Researcher: The target is an ABM domain-containing protein from Cellvibrionales, possibly just one domain of it, and the binder is a nanobody.

The target sequence: MLAISARIELAPKDAAAYIAAAQKIIEPTHAEPGCQLYAIAVDINLPNVIWITEQWESESAIMAHLGMPHIVEFMAFCGTVEITDMNVIKYDVSAAGPLVLPEA

The starting nanobody: EVQLVESGGGLVQAGESLRLSCAASGSTSSIELVGWYRQPPGKQREGVAAISIGGTKYYAESVKGRFAISKANAKNTVYLQMNSLRPEDTAVYYCKVMIDLKFYWGQGTQVTVSS

Predicted starting complex, target first:
Amino acid sequence: MLAISARIELAPKDAAAYIAAAQKIIEPTHAEPGCQLYAIAVDINLPNVIWITEQWESESAIMAHLGMPHIVEFMAFCGTVEITDMNVIKYDVSAAGPLVLPEA
Amino acid sequence: EVQLVESGGGLVQAGESLRLSCAASGSTSSIELVGWYRQPPGKQREGVAAISIGGTKYYAESVKGRFAISKANAKNTVYLQMNSLRPEDTAVYYCKVMIDLKFYWGQGTQVTVSS
């Protein structure tokens, strides 16, 4: 299992266009083989910062995702909005499960 | 050190064409995305066209049908063919590339369209 955390910062003038385009890729991504989680959120303090959280069954699922029509079209669109910073981290996950809260 | 060289700008009359080039050097990594942007006089810079490593293209509505982006992979060069130019297309044109998830900007080339 692999997890991805991405932080995308846009020039403020381009944030709305990015968000509108990004909304269109969510449902097609959920339908992809090996997609376990795919969520895009606006930072609650910074309206021009977008977070993407993802979980994938395998590296090959991620590689197939990057080649999907909806993703390649979205990436081309992203060439016309000013992304001012981008940080994308992949995690190799050995185990995942529900968080157990400490006893009160 | 990634270096971008834009060329092909100039002064033309309305209805004429220009071809812009953006050549990247100084990296062994592939260009993942190229965008063309323009900054009209007194306005904010805006994206007009983009092409990905796989050749997928995007155009802003204002240039769709008139501008065409293409690439020559062997030359690590991207082109913007600008047809049916209008005075409103007058701007400094910049190319931006993404290599290893980092962005690099060209210095800009002036395009002036007279009526």

Where do they meet?

Modeller: The target's site runs along a helix from Val72 to Thr80, through a loop from Val81 to Ile83, and onto strand residues Met86 and Val88, with Lys13 nearby. Numbering is sequential along each chain, with no antibody scheme. Every structure and binding outcome here is computed, and none is measured.

Researcher: What does the nanobody mutation G54S do?

Modeller: Gly54, in CDR2, has no consistent contact with the target. Against the starting design, our reference, the mutant shows a large predicted loss. It has no reliable bound position, and the contacts don't explain why.

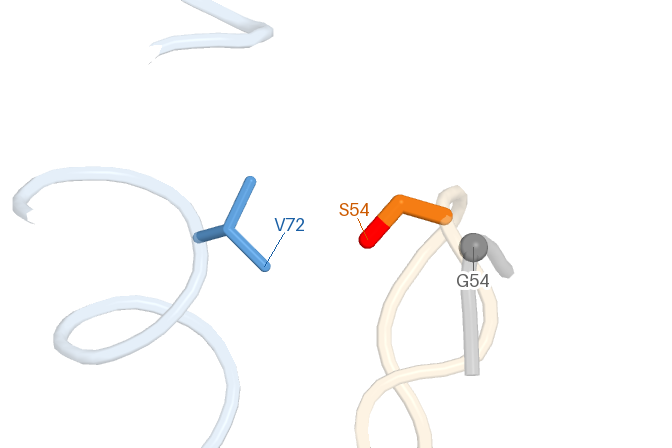
G54S near target Val72, with the old side chain gray, the new one orange and target residues blue. The close-ups each come from a single predicted structure, whose polar contacts are dashed; the text follows the consensus of the predictions, so the two can differ.

Researcher: And T56I, in the same loop?

Modeller: Thr56 rests against Val72, Glu73 and Ala76 of the target helix. The predicted effect is strongly negative, with no dependable docking. Isoleucine may be too bulky for this spot.

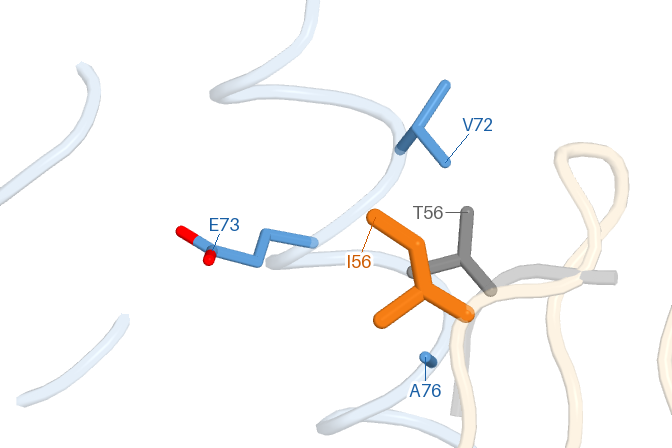
T56I with target Val72, Glu73 and Ala76.

Researcher: What about L33G, Y58F and L101D together?

Modeller: Leu33 in CDR1 touches target Gly79, Tyr58 in CDR2 covers target Ala76, Phe77 and Thr80, and Leu101 in CDR3 meets target Met86. This mutant is predicted to bind far more weakly and cannot be placed with confidence. Losing a side chain, removing a hydroxyl or putting a charge beside methionine could each contribute.

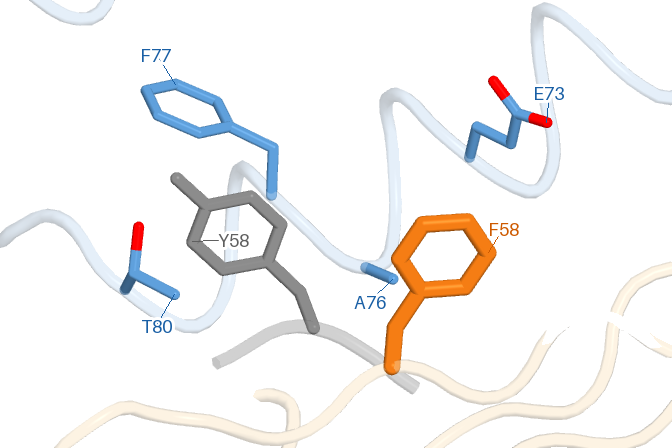
Y58F with target Glu73, Ala76, Phe77 and Thr80.

Researcher: How does T56L fare?

Modeller: It replaces the threonine lying on target Val72, Glu73 and Ala76, and is far inferior by the score. No convincing complex emerges. Leucine and isoleucine branch differently, so their shared bulk is the likelier problem.

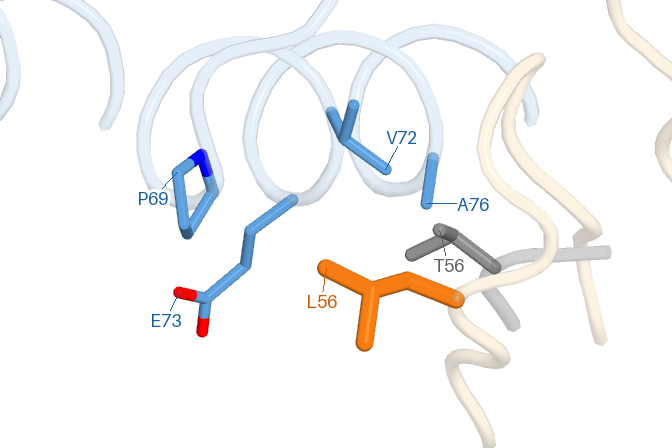
T56L with target Pro69, Val72, Glu73 and Ala76.

Researcher: Suppose K57R, Y58L and F103P are combined.

Modeller: Lys57 in CDR2 grazes target Ala76, Tyr58 lies on the target helix, and Phe103 in CDR3 sits against target Ile83 and Met86. The combination is predicted to be very harmful, leaving the binding mode unresolved. Losing both aromatic rings may matter, and proline could distort CDR3, but the effects can't be separated.

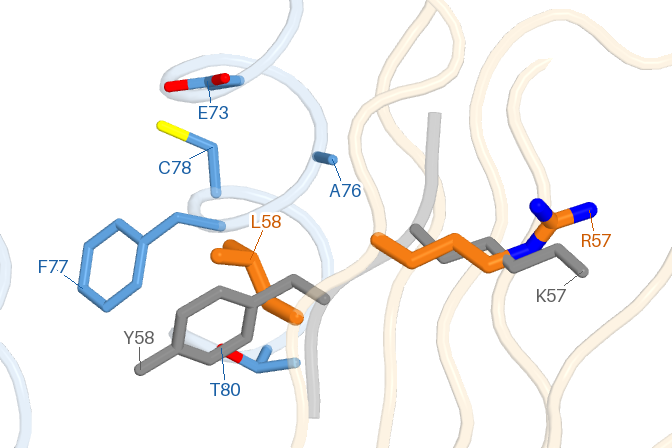
Y58L and K57R, laid onto the reference pose, near target Ala76, Phe77 and Thr80.

Researcher: What happens with A50Q, K57V and L101F?

Modeller: Ala50 in CDR2 sits against target Gly79, while Lys57 brushes target Ala76 and Leu101 touches target Met86. There is a large predicted loss and no trustworthy placement. Glycine lets a partner approach the helix closely, so glutamine may not fit, though the other mutations could also be responsible.

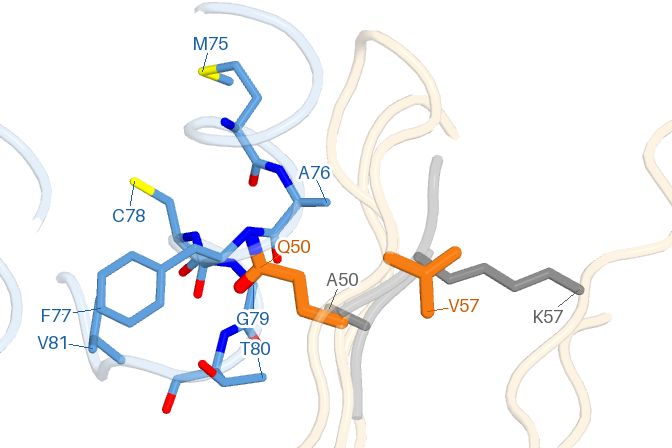
A50Q and K57V, laid onto the reference pose, with target residues Met75 through Val81.

Researcher: And A50H alone?

Modeller: This changes only the alanine facing target Gly79. The mutant is predicted to bind much more weakly, and its position on the target is uncertain. That supports the inference that there is little room beyond a methyl group here.

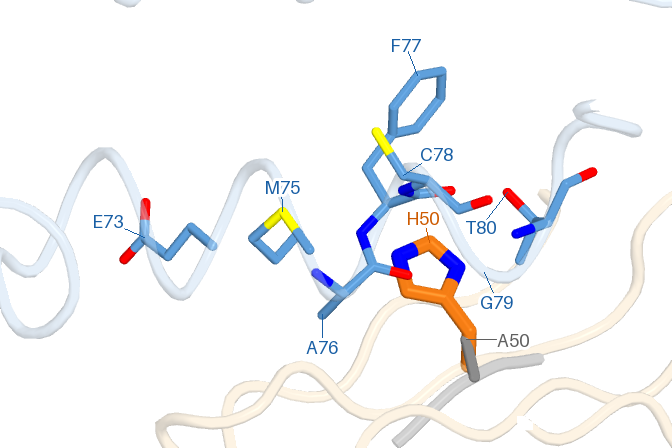
A50H, laid onto the reference pose, near target Met75, Ala76, Gly79 and Thr80.

Researcher: What does L101I do?

Modeller: Leu101 leans on target Met86 in the strand. The predicted effect is sharply negative, with no well-defined complex. Size and hydrophobicity are preserved, so branching next to the backbone may upset the packing or the shape of CDR3.

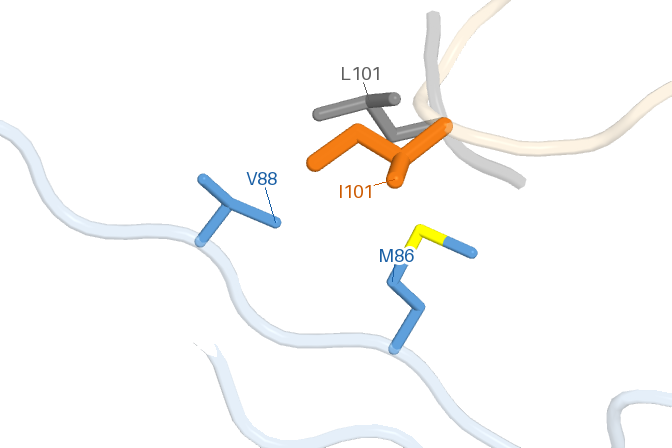
L101I with target Met86 and Val88.

Researcher: How about Y58H?

Modeller: Tyr58 lies across target Ala76, Phe77 and Thr80. This is a predicted gain, and the mutant becomes the reference, carrying His58 forward. Histidine touches the same residues, so the contacts don't explain the improvement. A smaller, polar ring may sit more comfortably on the helix.

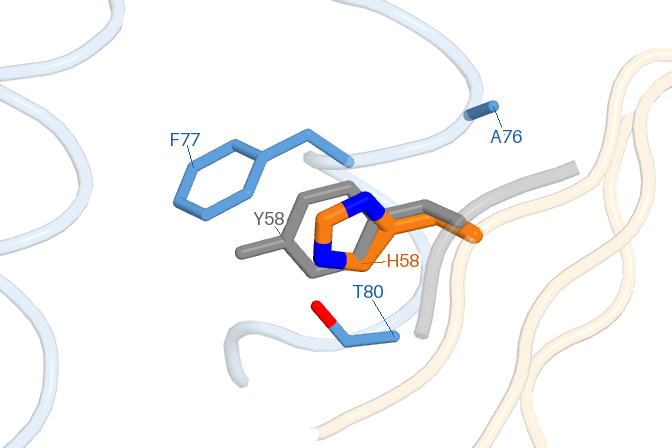
Y58H with target Ala76, Phe77 and Thr80.

Researcher: On that reference, what do T56S, K57T and F103W do?

Modeller: Thr56 now touches target Val72 and Ala76, Lys57 skims Ala76, and Phe103 spans target Ile83 and Met86. The mutant is inferior by the score, so the reference stays. Ser56 keeps only Val72, Thr57 still skims Ala76, and Trp103 keeps only Ile83. Binder Leu33 picks up target Met75 and Cys78, but that apparently fails to offset the packing lost on Ala76 and Met86.

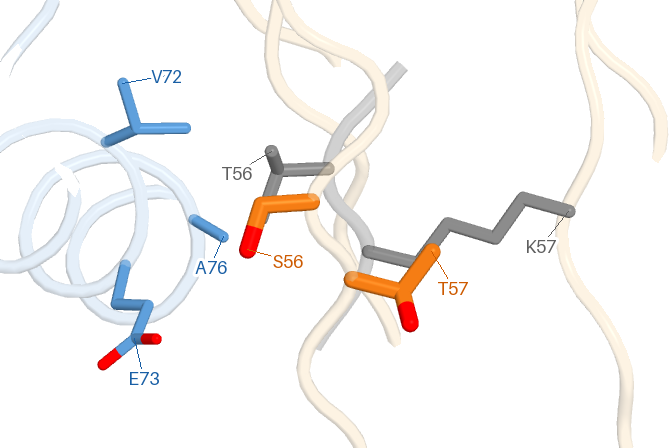
T56S and K57T with target Val72, Glu73 and Ala76.

Researcher: What about K96N?

Modeller: In the reference, Lys96 of CDR3 donates a hydrogen bond to the backbone of target Ile83. The mutation is predicted to be very harmful. The nanobody docks differently, the bond is gone, and Asn96 only brushes target Gly79. Lysine's long, flexible reach probably helps anchor the binder to the target loop.

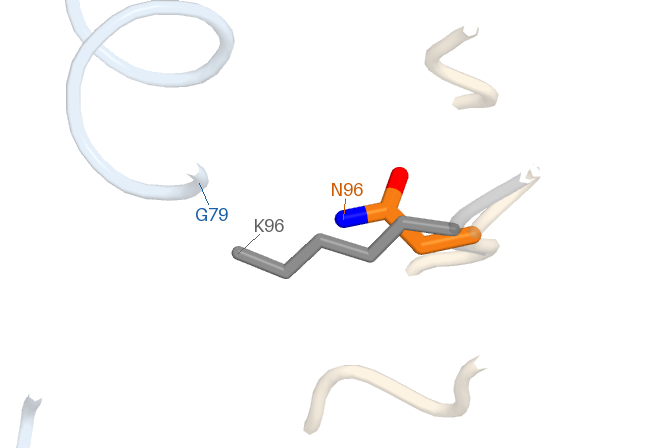
K96N near target Gly79, with the reference binder laid onto the new pose.

Researcher: And L33S, K57E and L101Y?

Modeller: Leu33 meets target Gly79, Lys57 lightly touches target Ala76, and Leu101 now contacts target Val88 as well as Met86. Predicted binding is far weaker, with no reliable arrangement of the partners. Serine may give up packing and tyrosine may crowd the strand, though the charge reversal can't be excluded.

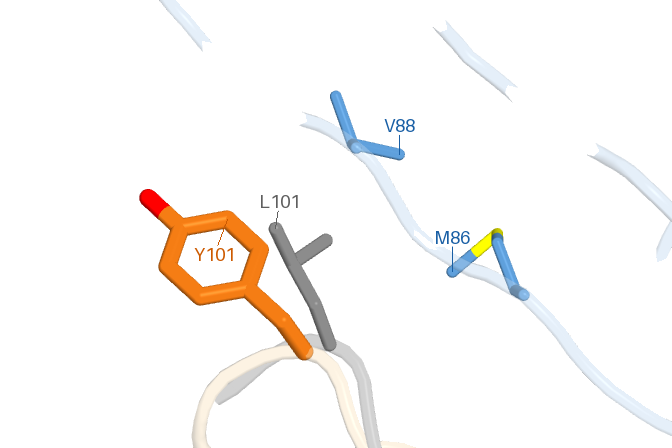
L101Y, laid onto the reference pose, with target Met86 and Val88.

Researcher: How does T56L behave with His58 present?

Modeller: The threonine it replaces rests on target Val72 and Ala76. Again the predicted loss is large and the docking uncertain. Leucine seems too big here with either ring at binder position 58.

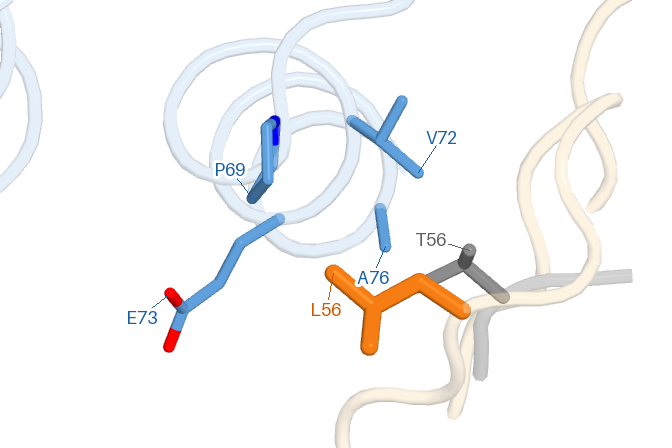
T56L beside target Pro69, Val72, Glu73 and Ala76.

Researcher: What comes of G35H, K96Y and F103Y?

Modeller: Gly35 in CDR1 just reaches target Gly79, Lys96 bonds to the target's Ile83 backbone, and Phe103 covers target Ile83 and Met86. By the score this mutant is far inferior, and no clear binding mode appears. Losing the lysine's bond would fit the K96N result, but histidine's bulk or the added hydroxyl at position 103 might also interfere.

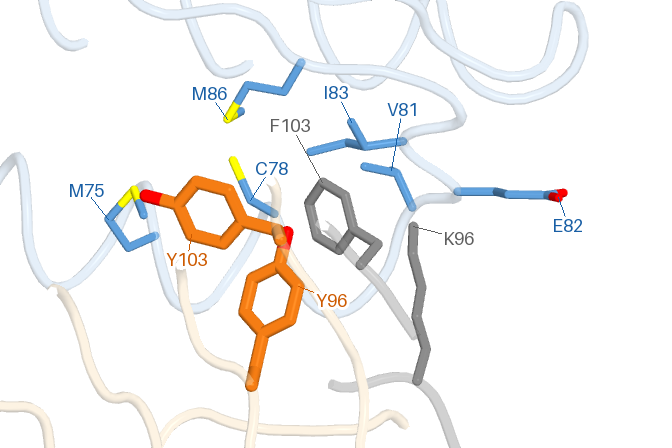
F103Y and K96Y near target Val81, Glu82, Ile83 and Met86.

Researcher: What about S52V, T56A and K57T?

Modeller: All are in CDR2. Ser52 has no lasting target contact, Thr56 rests on target Val72 and Ala76, and Lys57 grazes Ala76. Together they are predicted to be helpful, and all three pass into the new reference. Val52 now packs against target Met75 and Ala76, while Ala56 only skims Val72 and Ala76, and Thr57 keeps a light touch on Ala76. Valine's new hydrophobic contact is a plausible cause, but no mutant isolates it.

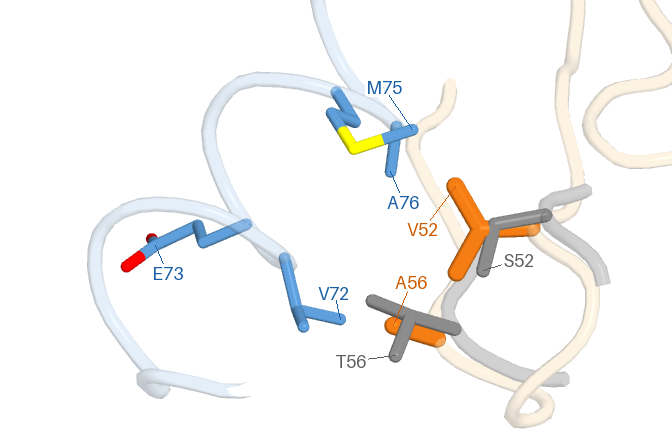
T56A and S52V with target Val72, Glu73, Met75 and Ala76.

Researcher: And G54S on this reference?

Modeller: Gly54 still makes no regular contact with the target. This time the mutation is predicted to be harmless, with essentially no change, so the reference keeps glycine. Ser54 just brushes target Val72. Given the earlier large loss, tolerance for serine probably depends on the surrounding CDR2 residues.

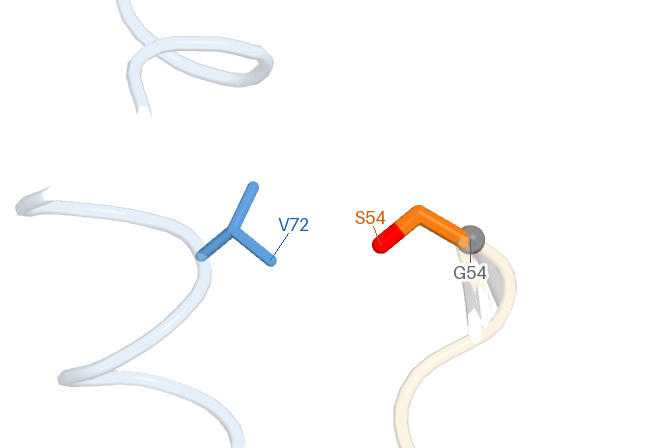
G54S beside target Val72.

Researcher: Which design is best overall?

Modeller: The one carrying S52V, T56A, K57T and Y58H. It is predicted to bind far more tightly than the start, and its interface is modelled with confidence.

Its sequence: EVQLVESGGGLVQAGESLRLSCAASGSTSSIELVGWYRQPPGKQREGVAAIVIGGATHYAESVKGRFAISKANAKNTVYLQMNSLRPEDTAVYYCKVMIDLKFYWGQGTQVTVSS

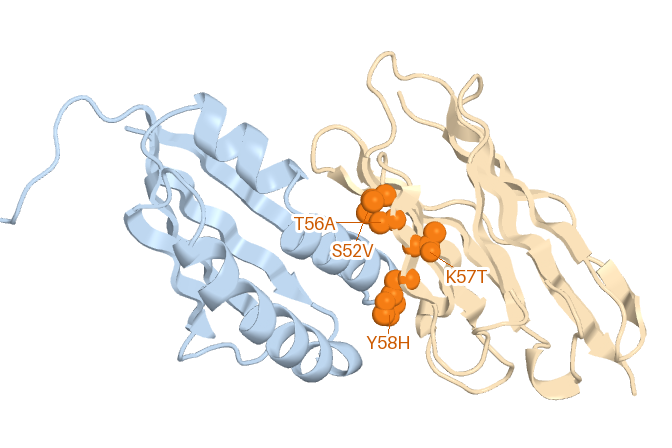
The whole final complex, with the target pale blue, the binder pale orange and side chains that differ from the start as orange spheres.

Researcher: So what does this target want from a binder?

Modeller: Along the target helix, the predictions favor compact side chains in CDR2. Binder Ala50, together with Leu33 of CDR1, meets target Gly79, and the ring of His58 covers target Ala76, Phe77 and Thr80. Hydrophobic Val52 against target Met75 and Ala76 is favored as a set with Ala56 and Thr57.

At the target's loop and strand, they favor a long hydrogen-bond donor, Lys96, reaching the Ile83 backbone, with nonpolar Leu101 on target Met86 and Val88 and Phe103 on target Ile83 and Met86.

The binder's framework contacts persist in the best design, though no mutant tests them. Tyr37 hydrogen-bonds to the backbone of target Gly79 and Val81, Arg45 forms a salt bridge with target Glu82, Trp105 lies against that glutamate, and Gln44 and the Arg45 backbone meet target Lys13.

The predictions argue against bulk at binder positions 50 and 56, shortening Lys96, and even the small step from leucine to isoleucine at 101. Replacements of Leu33, Gly35 and Phe103 appear only in losing combinations, so the case against them is less certain. Glycine remains the safer choice at 54, where serine is tolerated only in the remodelled CDR2.